Designing a minibinder against S-adenosylmethionine decarboxylase proenzyme

A glutamate projects from an exposed strand of the target, bacterial S-adenosylmethionine decarboxylase proenzyme. The starting minibinder, 77 residues long, pairs its third strand with that strand and lays its second helix alongside. All structures and binding effects here are computed, not measured, and may be mistaken.

Target: MSHNALFRSGKGLGTPGTTREKEKTNAASLEARDDHFVVKNGVRCAGAHLIVDLYQAERLDDIAHIEETLRACVDAAGATLLHIHLHHFEPNGGVSGVAVLAESHISIHSWPEHGYAALDIFMCGDAVPDACVPVLRAAFAPKNIAVSELLRGQGAT

Starting binder: QSLDPERYTTKYFKDENGIPLARVILDSKGNVVELTILLSPDPPNFEPDVETDEEYKKLPKSVREYIRRKMRRFLGL

Here is the predicted structure of the unmutated complex.
């Protein structure tokens, strides 16, 4: 197992070199080394978790529009989409779904009959979930929005 | 009961019209660990003025700047 690390970190802590020093630690310790934890306003955390409530919103039964909107949120936040799945309960009914990201996720559940949507947006690393809020406002035209931010994973490291 | 009051402080702020605007939860070091913002009414480019709230003005400058930055980001400003 040889690899030349002079040009690139192919033998860096995470590649062929994982066998040498990381063998002195258990697998859980190895996973903690690349944890994507950040410091936000003096708080070391896994990332920002936005809980978003949209009130008196429109187009909450339009599954294609919802998918397009979630993809736009991912792009605006600078995140990477891995998988997206939306379930339409009935043709003019609510939608429940999730976008799985390299940075964690976005979820939505809509109640078109009440003009309400519940979203949660969890992103670690350098992604900026705040950028999703203007996208959601433009896409669904809510009369009111509540946005809560929680810094997750405090004390985990 | 999820937040121990010996470790966290909750504060509420209003806009210039006395309408509830924000709730913030601070840890024992004074860092913001939770922030809720109500965007109402929802006109484009409107930024509520929290600077009129007397309890907001008592916050450290870094905390006030954090809250204002979040409000602007959520408004797309």

Mutations are always in the binder. Each variant is built on and compared with the baseline, the best design so far.

1. Problem: On the binder's pairing strand, E34 rests on target L150, T36 hydrogen-bonds to target S148, and L39 pairs with the backbone of target I145. Helix residue K70 forms salt bridges with target D130 and E149. What does E34D/T36K/L39I/K70R do? Solution: It is predicted to be strongly deleterious. No reliable binding pose emerges, so no single mutation can be blamed.

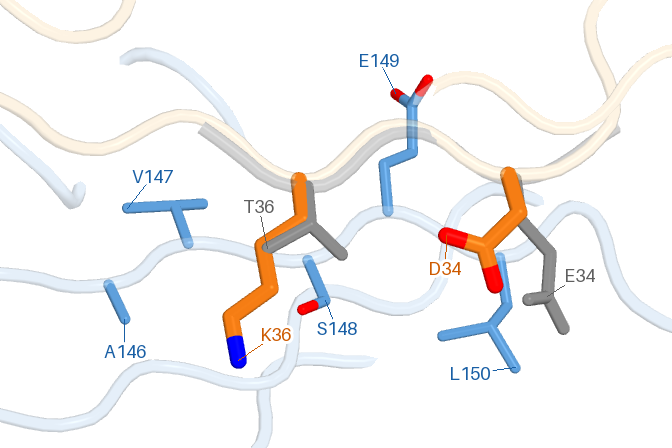
T36K and E34D overlaid on the earlier pose near target S148 and L150, with old side chains gray, new ones orange and target residues blue. Here and below, any dashes link polar atoms that lie close in one sampled model; some don't hold up in repeat predictions, and the text doesn't count them.

2. Problem: Strand residue L38 lies against target A146, and loop residue P41 grazes target K143. How does L38Y/P41E fare? Solution: The modelled interaction gets stronger, and this becomes the baseline. Y38 keeps the A146 contact, while E41 forms a salt bridge and a backbone hydrogen bond with K143. Glutamate supplies a charge and a backbone NH that proline lacks, plausibly outweighing the lost hydrogen bond from binder L75 to target R137.

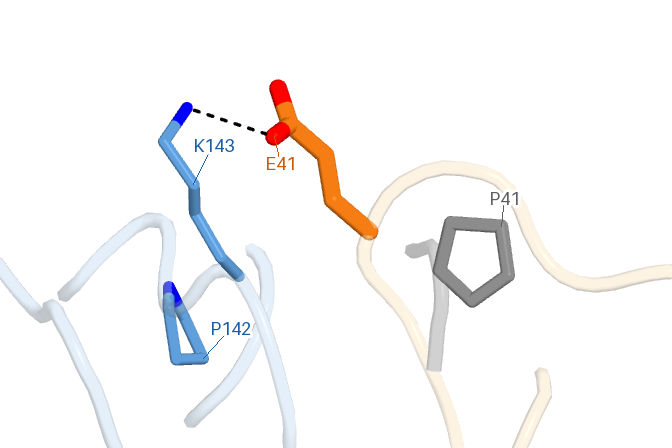
P41E beside target P142 and K143, with the old binder overlaid on the new pose.

3. Problem: Loop residue V32 brushes target N41, V43 and L151. Helix residue Y66 touches target N41 and hydrogen-bonds to target E149. What follows from V32W/Y66N? Solution: The predicted effect is neutral. W32 settles against target N41, E149 and L151, but N66 loses the hydrogen bond and binder K70 loosens against target D130. Gains and losses may cancel.

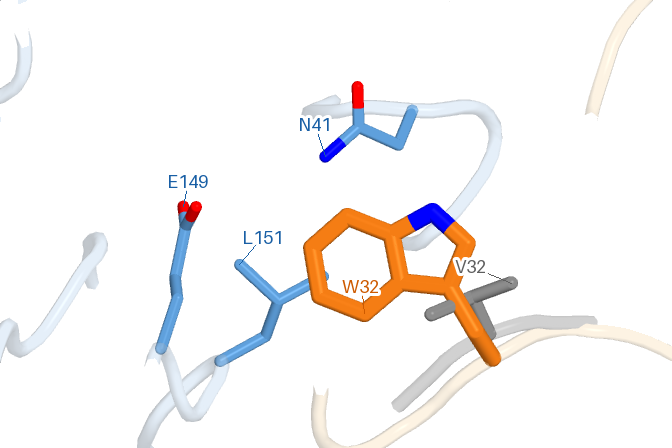
V32W with target N41, E149 and L151.

4. Problem: Loop residue N31 skims target N41, G42 and V43, while strand residue S40 lightly meets target R137, K143 and N144. Does N31H/S40W matter? Solution: The modelled interaction is essentially unchanged. H31 stays peripheral, W40 leans on N144, and binder E41 and L75 gain polar contacts with R137. Added contacts evidently need not improve a design.

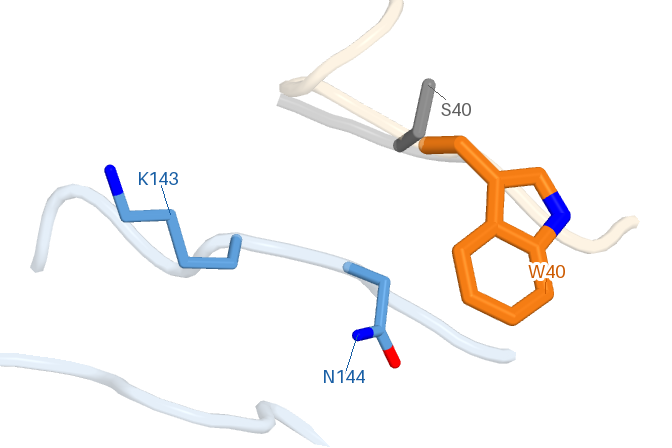
S40W beside target K143 and N144.

5. Problem: L3, near the binder's N-terminus, contacts target Q154, and K70 bridges target D130 and E149. What is expected of L3M/K70D? Solution: The predicted effect is strongly negative. The pose shifts, M3 has no lasting contact, and D70 sits near both target carboxylates. Repulsion replacing attraction is the likely cause.

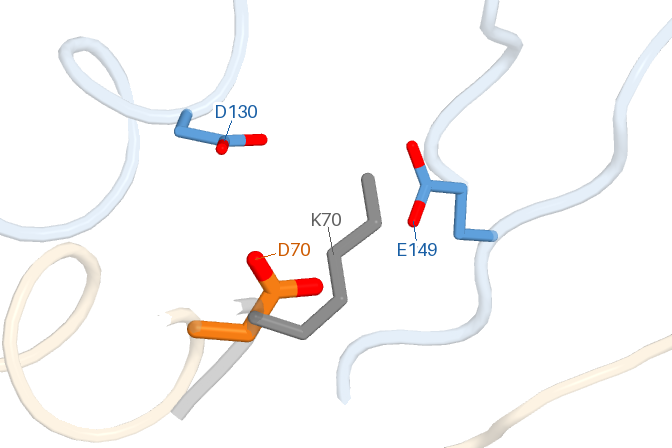
K70D near target D130 and E149, with the old binder overlaid on the new pose.

6. Problem: Loop residues D27 and N31 graze the region around target V43, E34 rests on target L150, and helix residue L75 brushes target P134 and R137. How does D27F/N31Y/E34L/L75M compare? Solution: The modelled interaction gets much weaker. No dependable pose remains to explain why, though replacing polar side chains with bulky or greasy ones may contribute.

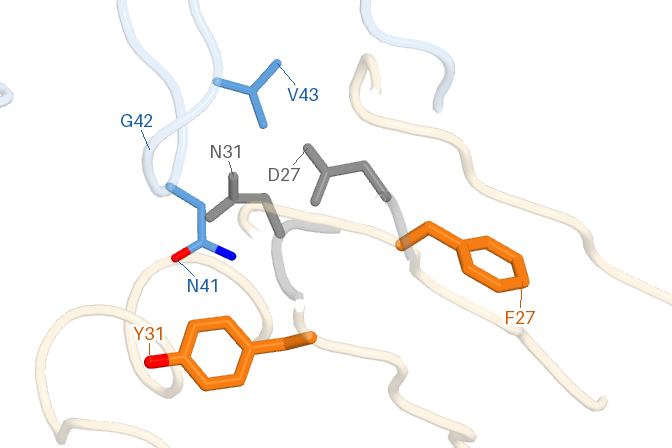
N31Y and D27F overlaid on the earlier pose near target N41, G42 and V43.

7. Problem: N31 only skims the target's N41 to V43 segment, and helix residue V63 has no consistent target contact. What about N31R/V63S? Solution: This variant is predicted to be beneficial and becomes the baseline. R31 lies along target G42 and V43, hydrogen-bonding to the G42 backbone. S63 grazes target N41, and binder F74 gains contact with target L50. Arginine's reach may help, although the two mutations are not separated.

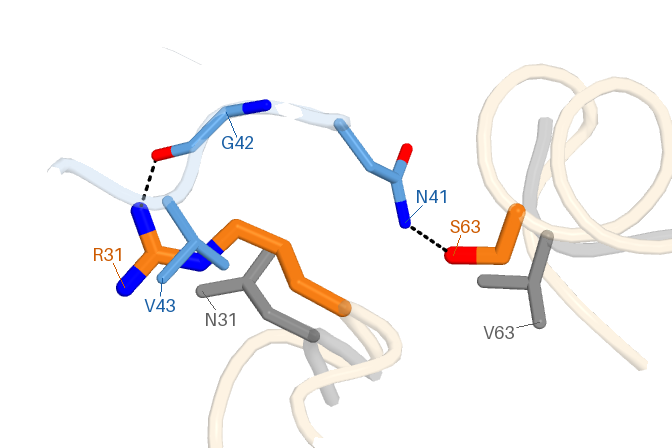
N31R and V63S with target N41, G42 and V43.

8. Problem: E34 now lightly meets target E149 and L150, while strand neighbor L35 lies against E149 and pairs with its backbone. What does E34D/L35Y do? Solution: The predicted effect is negative. Y35 adds a hydrogen bond to E149, but binder T36, K70 and F74 lose packing against target S148, E149 and L50, respectively. The larger ring may disturb the surrounding fit.

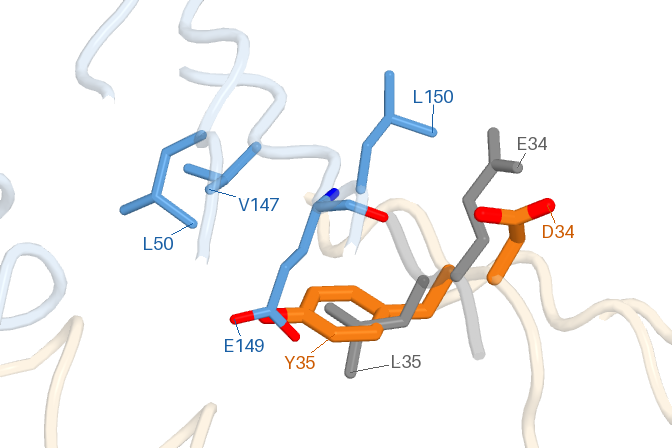
L35Y and E34D with target L50, V147, E149 and L150.

9. Problem: L39 pairs with target I145, and K70 engages target D130 and E149. How does L39M/K70P fare? Solution: The modelled interaction weakens. M39 reaches target V133, R137 and I145, but P70 loses the salt bridges. The pose shifts, binder F74 leaves target L50 and V147, and binder R31 loses its hydrogen bond. Proline probably distorts the helix as well as removing its charge.

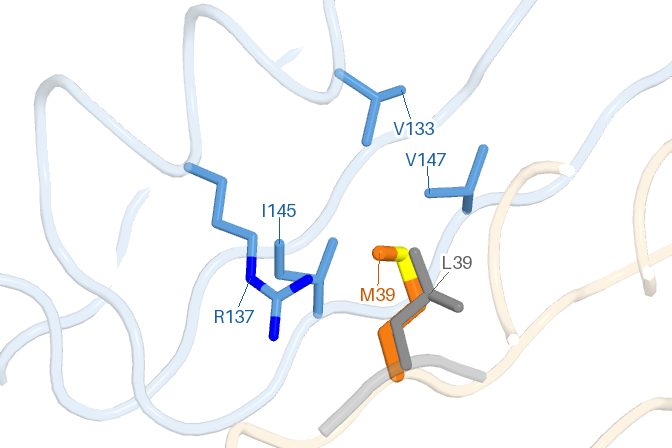
L39M among target V133, R137, I145 and V147.

10. Problem: Loop residue N45 brushes target R137, and helix residue F74 nestles against target L50, D130, V133 and V147. What follows from N45Q/F74Y? Solution: It is predicted to be neutral. Q45 makes no lasting contact, and binder K70 packs less against target E149. Y74 keeps the old ring's partners except L50, suggesting that either aromatic suits this largely hydrophobic patch.

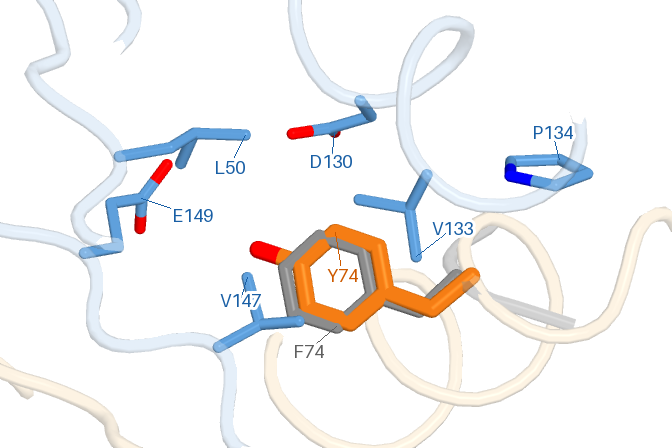
F74Y with target L50, D130, V133 and V147.

11. Problem: K14, on the binder's first strand, has no steady target partner. L39 pairs with target I145, S40 grazes target K143 and N144, and S63 grazes target N41. Does K14Y/L39I/S40P/S63A matter? Solution: The modelled interaction stays about level. I39 preserves the pairing, the other new side chains touch little or nothing, and binder P43 meets target R137. These positions appear tolerant of such changes.

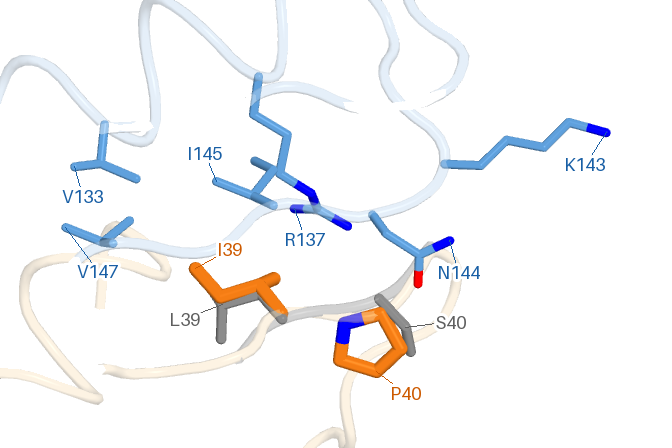
L39I and S40P near target R137, K143, N144 and I145.

12. Problem: E34 skims target E149 and L150, while E41 contacts target K143 and bonds to its backbone. What is expected of E34I/E41I? Solution: It is predicted to be deleterious. I34 rests on L150, and I41 keeps its backbone bond while touching target R137, P142 and I145. The pose shifts, and binder D42 forms a salt bridge with K143. Isoleucine may suit this basic region less well than glutamate, though I34 could share the blame.

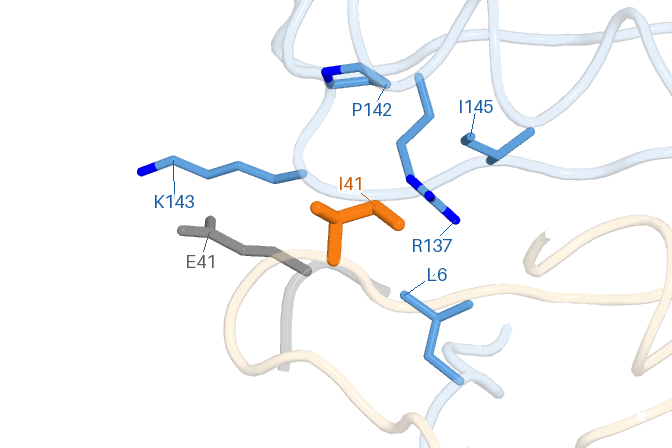
E41I with target R137, P142, K143 and I145, with the old binder overlaid on the new pose.

13. Problem: Terminal Q1 has no steady target contact, and loop residue P44 brushes target R137. K70 bridges target D130 and E149, and F74 covers the patch around target V133. How does Q1N/P44Q/K70R/F74M compare? Solution: The predicted effect is negative. N1 and Q44 make no lasting contact. R70 keeps both salt bridges, but binder R73 loses its own to D130, and M74 misses target L50. Crowding between arginines or loss of the aromatic ring could be responsible.

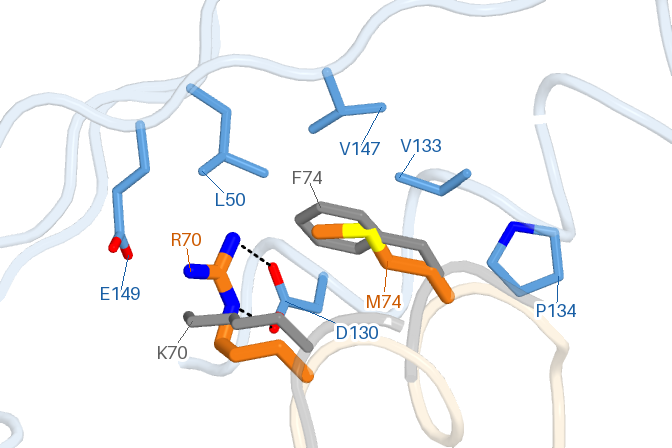
F74M and K70R with target L50, D130, V133, V147 and E149.

14. Problem: Q1 stays clear of the target, E34 skims target E149 and L150, and S40 grazes target K143 and N144. Helix residue R73 forms a salt bridge with target D130. What does Q1Y/E34I/S40N/R73Y do? Solution: The modelled interaction gets weaker, and the pose moves. Y1 and I34 touch little or nothing, while N40 hydrogen-bonds to N144. Y73 rests on target V128 and D130 but cannot form a salt bridge, a loss that may outweigh the new contacts.

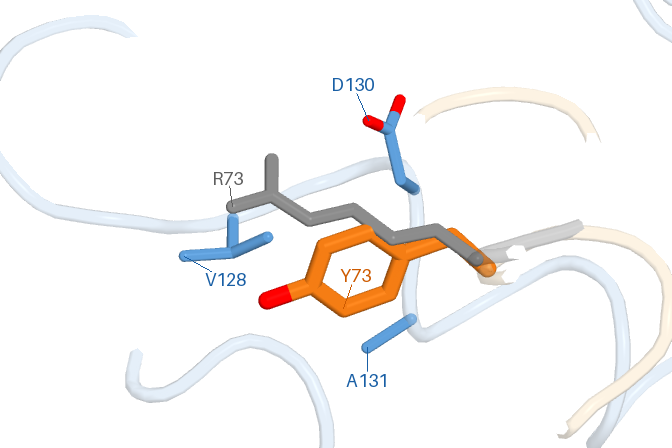
R73Y beside target V128, D130 and A131.

15. Problem: S40 lightly meets target K143 and N144, while K70 pairs with the charges of target D130 and E149. What about S40D/K70E? Solution: It is predicted to be strongly deleterious. D40 gains a salt bridge with target R137, but E70 faces the like charge of E149. The pose shifts, and binder R31 and E41 lose hydrogen bonds. As in variant 5, charge reversal at position 70 is the likely culprit.

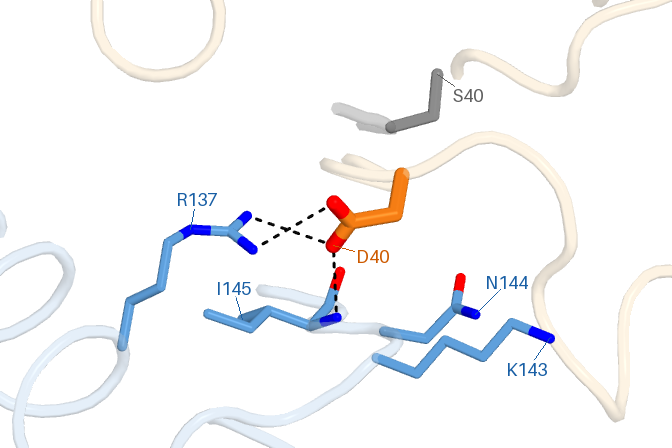
S40D with target R137, K143, N144 and I145, with the old binder overlaid on the new pose.

16. Problem: D27 has no steady target contact, L35 and L39 pair with target E149 and I145, and F74 covers the patch around target V133. How does D27N/L35H/L39I/F74Y fare? Solution: The predicted effect is positive, making this the baseline. N27 grazes target V43, H35 keeps the E149 contacts, and I39 adds packing against I145. Target R137 gains a salt bridge from binder E41 and hydrogen bonds from the backbones of Y74 and L75, although binder R31 loses its hydrogen bond. L39I and F74Y each appear in neutral variants, so the benefit may come from the other mutations or the combination.

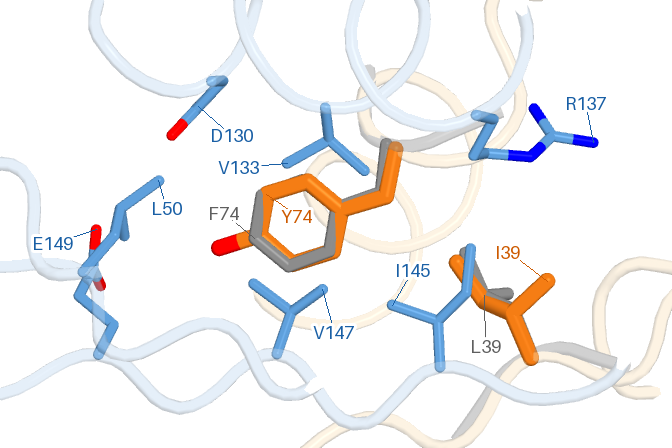
F74Y and L39I with target D130, V133, R137, I145 and V147.

Variant 16 is the best design overall and is predicted to bind far better than the start. It carries L38Y/P41E, N31R/V63S and D27N/L35H/L39I/F74Y.

Final binder: QSLDPERYTTKYFKDENGIPLARVILNSKGRVVEHTIYISEDPPNFEPDVETDEEYKKLPKSSREYIRRKMRRYLGL

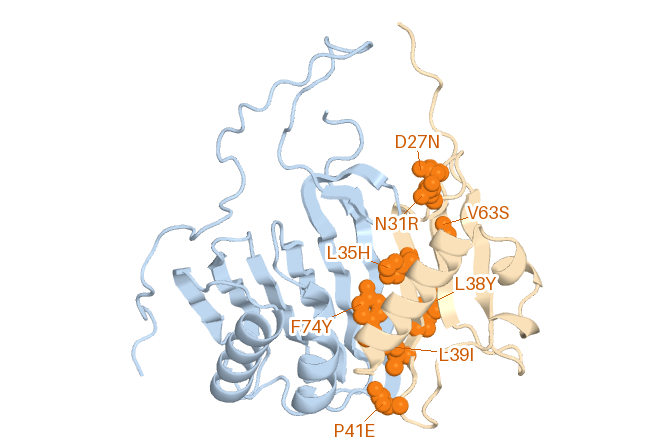
The final complex, with the target pale blue, the binder pale orange and side chains that differ from the start as orange spheres.

The predictions favor a binder whose residues 35, 37 and 39 pair backbones with target E149, V147 and I145, with T36 hydrogen-bonding to target S148 and Y38 covering target A146. They favor positive side chains, K70 and R73, facing target D130 and E149, and an aromatic ring at position 74 against target V133 and V147. At the strand's end, glutamate at binder position 41 complements target K143 and R137. Arginine at position 31 may help, though its hydrogen bond does not persist.

Above all, the predictions argue against an acid at position 70. Proline there and loss of the charge at 73 also accompany weaker modelled binding. So does every replacement of binder E34, although none is tested alone. Extra contacts at the margins do not appear to repay broken charge pairs at the center.